How does a small protein grip a helical surface that is part grease and part polar? Our target, a crAss001_48 related protein from Burkholderia, offers a hydrophobic patch with an arginine at one end and glutamines toward the other. A partner has to cover the patch while satisfying the polar groups around it.

Here is the target: MTVANRPDYQQRVIDEREQLAERLVSLERFVASQKFMELHRCDRFLLSAQLGAMKQYEQLLQERIWRFE

And here is our starting binder, 93 residues long: GRQEKISYAEEVIATAEVLKSKTKSRVLITAAKNLIFASKGLKSALEDKDDEFEKIAKKIFFINAKNFLAGKPGYKGHEDKMEQVKELVKKLQ

The two are predicted to dock like this:
């Protein structure tokens, strides 16, 4: 079994998880920054909630990828 | 009233913390953490009488509550606590 024989949709899920993981690192860095602390409380709340949702989505994509074995 | 809603949000936080401690599933733990975070936001908005923040916190709370409750099958043996969360969510509507 090689990656070259993987159905296209499976490769798209793998690529999506990788791109999401990169965005997660970037958002985590921003949420830890002084610029974040200067935002309105509503925006800080929404960005933190967004980070939580992205973590959830990344985990679900990973669960799907494990089933591609 | 407001004080009742604060108490309900506190109960969601406490119950979700207990449920979170009963699973090793990353997916379920994250859903619980997200609900706890949103519940704390809603509680804070209510305590502060911040209507703008309360409106936003409610929306995010119900999104995360729905996602958390969808995980009920992963909490076998704790269905009573999952039902308790569901009833508290209804009271916060």

The structures are computed, and each sequence change is judged by how a predicted interface is rated, so nothing here is measured.

The binder's second and third helices lie across the target's Phe45, with acidic side chains meeting the target's Arg41 and polar groups meeting its Gln56 and Gln59. Each design mutates the best binder so far, the incumbent.

Introduced into the binder, R26P and I56V improve the predicted affinity. Proline gives up arginine's salt bridge to the target's Glu58 but stays against its Gln59. The smaller valine leaves the target's Phe45 while keeping Cys42 and Leu46. Those losses don't explain a gain, though proline may steady the start of the second helix. Both mutations carry forward.

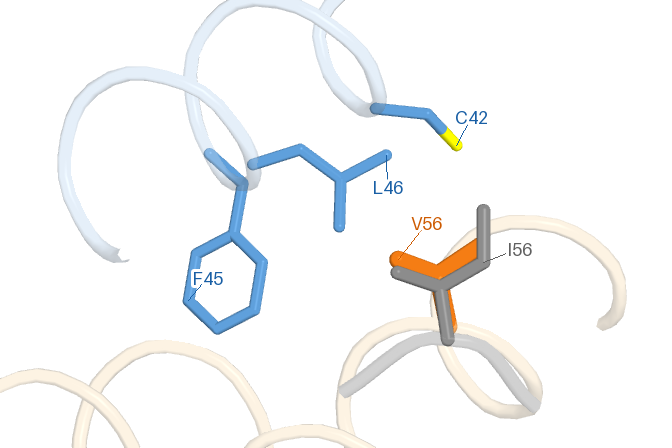
I56V beside the target's Cys42, Phe45 and Leu46, with the old side chain gray, the new one orange and target residues blue. Throughout, dashed lines are the polar contacts of just the one model drawn; the text counts only contacts that most of the models share.

The V27Q and I60Y variant, set against the incumbent, is a far weaker binder in the prediction. Valine lay against the target's Gln56, Gln59 and Leu60; glutamine only grazes Glu63. Tyrosine keeps the target's Phe45 but trades Leu46 for Ala49. Hydrogen bonds to the target's Gly52 and Gln56 vanish, suggesting that the binder has shifted.

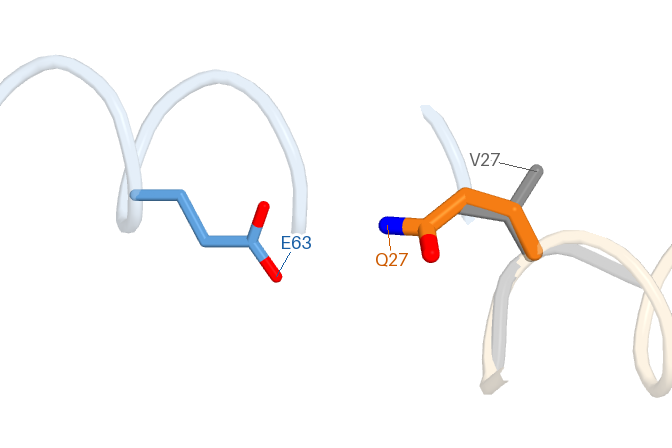
V27Q near the target's Glu63, with the old binder laid onto the new pose.

P26L with V27Q is predicted to be unfavorable for binding. Leucine meets the target's Gln59 as proline did. This time glutamine retains the backbone hydrogen bond to the target's Gln56, though it loses valine's snug fit against that residue. A compact nonpolar group may better suit a spot beside the target's Leu60.

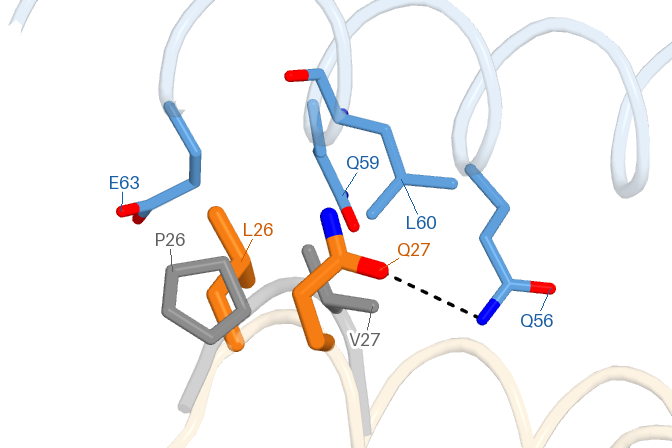
V27Q and P26L with the target's Gln56, Gln59, Leu60 and Glu63.

The P26E and N34Q variant is expected to bind much less strongly. Glutamate hardly reaches the target's Gln59. The binder's Asn34 was hydrogen-bonded to the backbone of the target's Gly52, and glutamine, one methylene longer, loses that bond. Glycine leaves its backbone accessible, but reaching it plausibly takes just the right length.

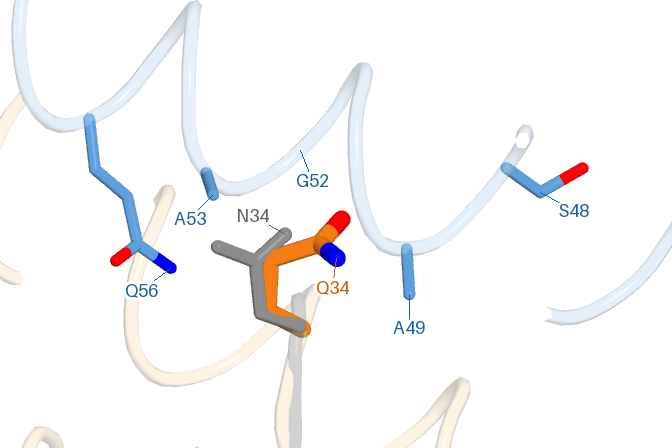
N34Q among the target's Ser48, Ala49, Gly52, Ala53 and Gln56.

With A38I and F53Y, the modelled affinity is severely compromised. Isoleucine presses on the target's Phe45 and Ala49, where alanine made only glancing contact, and the binder's Phe37 loses Ala49, perhaps through crowding. Tyrosine keeps phenylalanine's neighbours on the target but brings a hydroxyl that needs a partner.

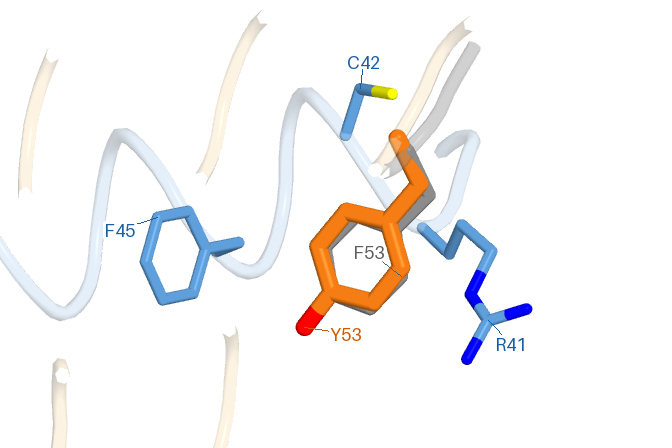
F53Y beside the target's Arg41, Cys42 and Phe45.

Next to the incumbent, the F53W and A57K variant is a far weaker predicted binder. Both original residues rested on the target's Phe45. The new ones cannot be placed reliably, so we can only suspect that a larger ring and a charge suit this hydrophobic centre poorly.

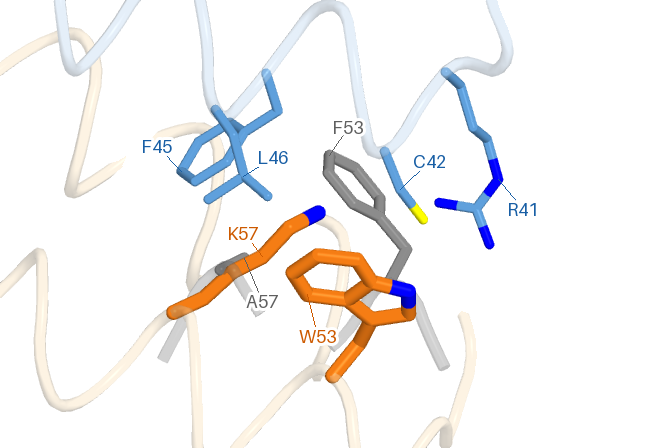
F53W and A57K with the target's Arg41, Cys42, Phe45 and Leu46.

D50V with F53Y is strongly unfavorable for computed binding. Valine cannot make aspartate's salt bridge to the target's Arg41, while tyrosine again covers the same target residues as phenylalanine. Either the missing charge or the added hydroxyl could be responsible.

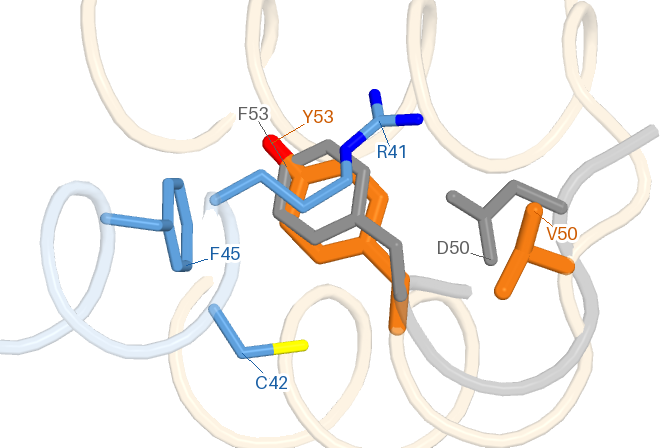
F53Y and D50V near the target's Arg41, Cys42 and Phe45.

The D50G and E52Y variant probably binds far less strongly, going by the prediction. Tyrosine takes over glutamate's contact with the target's Cys42, but glycine abandons the salt bridge to its Arg41 and may loosen the binder's loop. Two negative charges have left the arginine's neighbourhood.

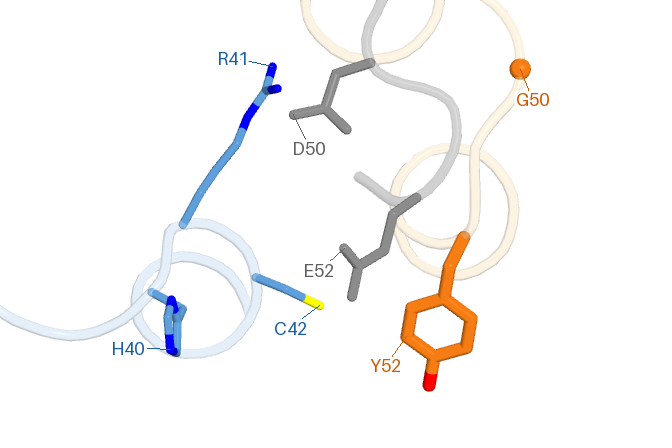
E52Y and D50G near the target's His40, Arg41 and Cys42.

Bring in N34Y and V56L, and the predicted affinity falls steeply. Leucine adds the target's Phe45 to valine's contacts. Tyrosine still covers the target's Gly52 but loses asparagine's hydrogen bond, and the binder's Lys33 now sits near the target's Lys55, where like charges would repel.

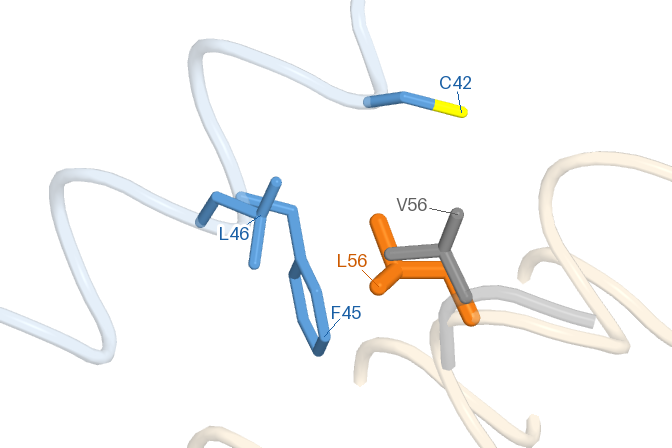
V56L against the target's Cys42, Phe45 and Leu46.

Against the incumbent, the P26K and T30N variant is modelled as a weaker binder. Lysine preserves proline's contact with the target's Gln59. Threonine, with both a methyl and a hydroxyl, nestled against the target's Lys55 and Gln56 and hydrogen-bonded to Gln59; asparagine merely brushes them. The binder's Asn67 also loses its bond to the target's Gln56.

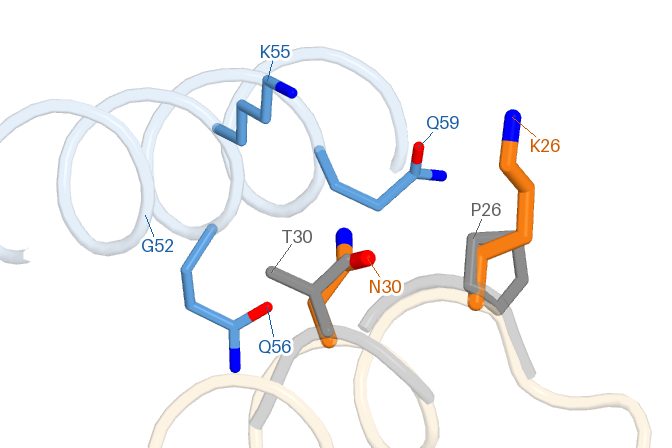
T30N and P26K with the target's Gly52, Lys55, Gln56 and Gln59.

F37L with E52D is highly unfavorable for predicted binding. Leucine reaches the target's Phe45, Ser48 and Ala49, as phenylalanine did, though without a broad, flat ring. The shorter aspartate loses glutamate's hold on the target's Cys42, and the binder's Val56 slips off that cysteine too.

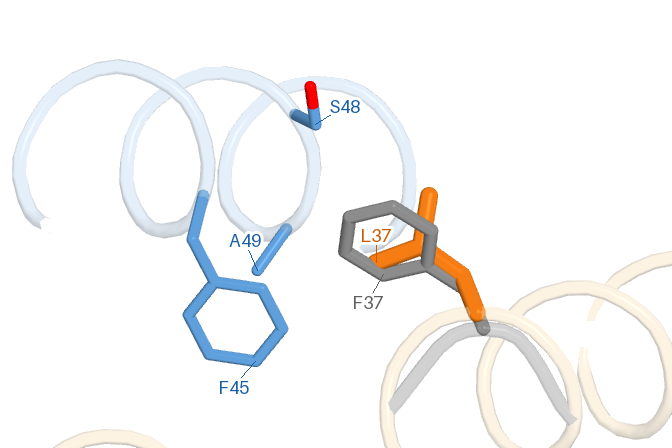
F37L facing the target's Phe45, Ser48 and Ala49.

The D50N and E52D variant is expected to bind much more weakly. Aspartate again falls short of the target's Cys42. Asparagine has nearly the shape of the binder's Asp50 but no charge, and the salt bridge to the target's Arg41 disappears. Every replacement of Asp50 has broken that bridge, which suggests the charge matters.

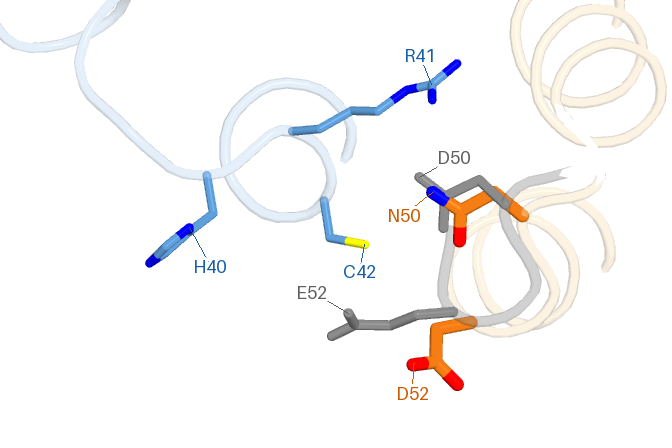
E52D and D50N near the target's His40, Arg41 and Cys42.

Introducing A31G and L46N raises the computed affinity. Glycine, like alanine, only skims the target's Gln56, and the binder's position 46 has no lasting contact with the target before or after. The contacts don't explain this gain, and neither mutation is tested alone. This design becomes the incumbent.

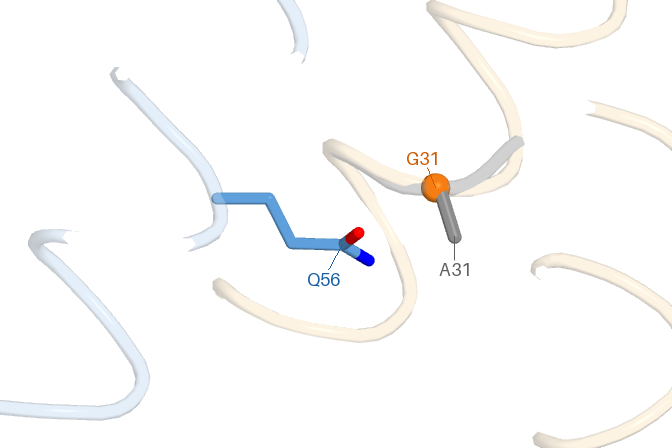
A31G beside the target's Gln56.

The P26F and E52D variant, compared with this new incumbent, is a roughly equivalent binder in the model, and is not kept. Phenylalanine rests on the target's Gln59 as proline did, while aspartate just grazes its Cys42. Unless the mutations offset each other, E52D is tolerable, which shifts suspicion toward its earlier companions, F37L and D50N.

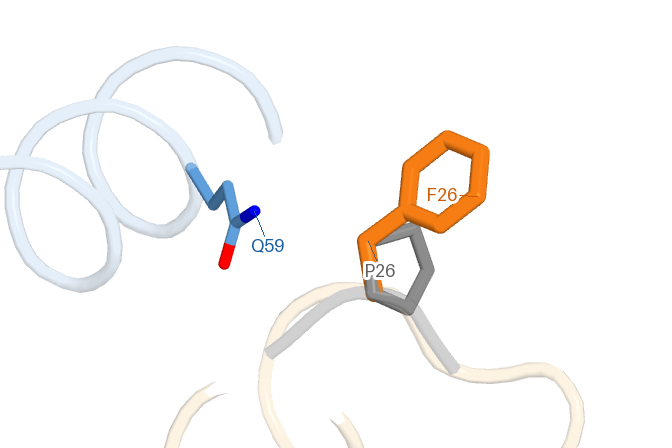
P26F beside the target's Gln59.

S44F with E52S is predicted to be unfavorable for binding. Phenylalanine cannot supply the hydrogen bond that the binder's Ser44 made to the target's Arg41. The new serine at 52 scarcely reaches the target's Cys42 and, unlike aspartate, carries no charge.

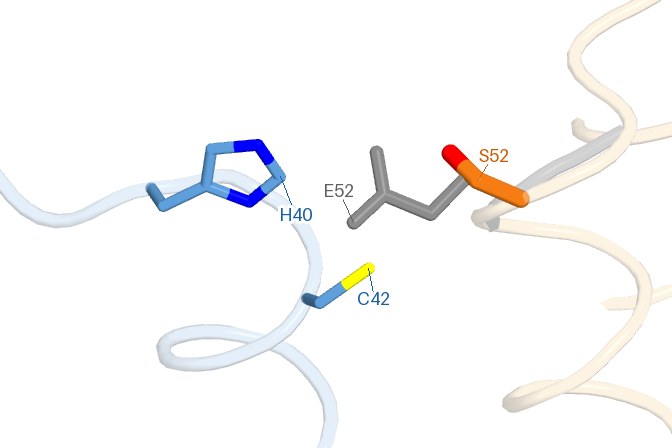
E52S near the target's His40 and Cys42.

The N34L and S44H variant is predicted to bind far less strongly. Leucine resembles asparagine in size and stays against the target's Gly52, but its side chain cannot hydrogen-bond. Histidine loses serine's bond to the target's Arg41. We seem to need those polar links, although we cannot divide the cost between them.

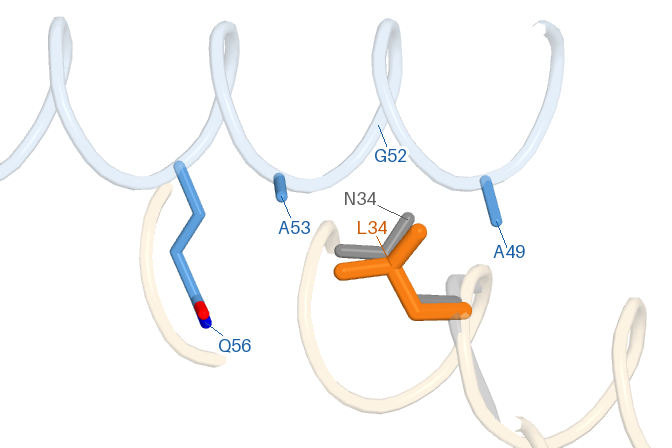
N34L among the target's Ala49, Gly52, Ala53 and Gln56.

So our best design carries R26P, A31G, L46N and I56V. Its interface is confidently modelled, and its predicted binding is far better than the starting binder's.

Here is its sequence: GRQEKISYAEEVIATAEVLKSKTKSPVLITGAKNLIFASKGLKSANEDKDDEFEKVAKKIFFINAKNFLAGKPGYKGHEDKMEQVKELVKKLQ

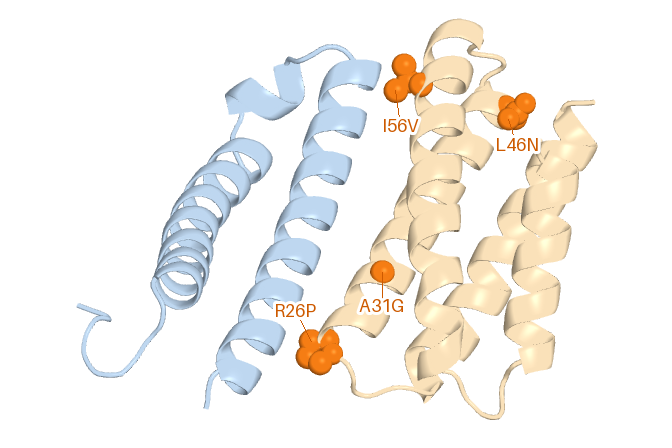
The final complex, with the target pale blue, the binder pale orange and side chains that differ from the start as orange spheres.

What does this target want? Our mutations come in pairs, so these are inferences. Over the target's Phe45 and its neighbours, the predictions favor the binder's aromatic Phe37 and Phe53, with modest nonpolar side chains at Ala38, Val56, Ala57 and Ile60. Around the target's Arg41, they favor a negative Asp50 and a small hydrogen-bonding Ser44, alongside Asp48, which was never varied.

Toward the other end, they favor the binder's Asn34 bonding to the target's Gly52 backbone, with compact, branched Val27 and Thr30 against the target's glutamines; the binder's Asn67, also unvaried, bonds to the target's Gln56. There appears to be some freedom at binder position 26, for proline or phenylalanine, and at 52, for either acid. What the predictions discourage is extra bulk or polarity over the hydrophobic patch, lost charge beside the arginine, and side chains that keep a contact but give up its hydrogen bond.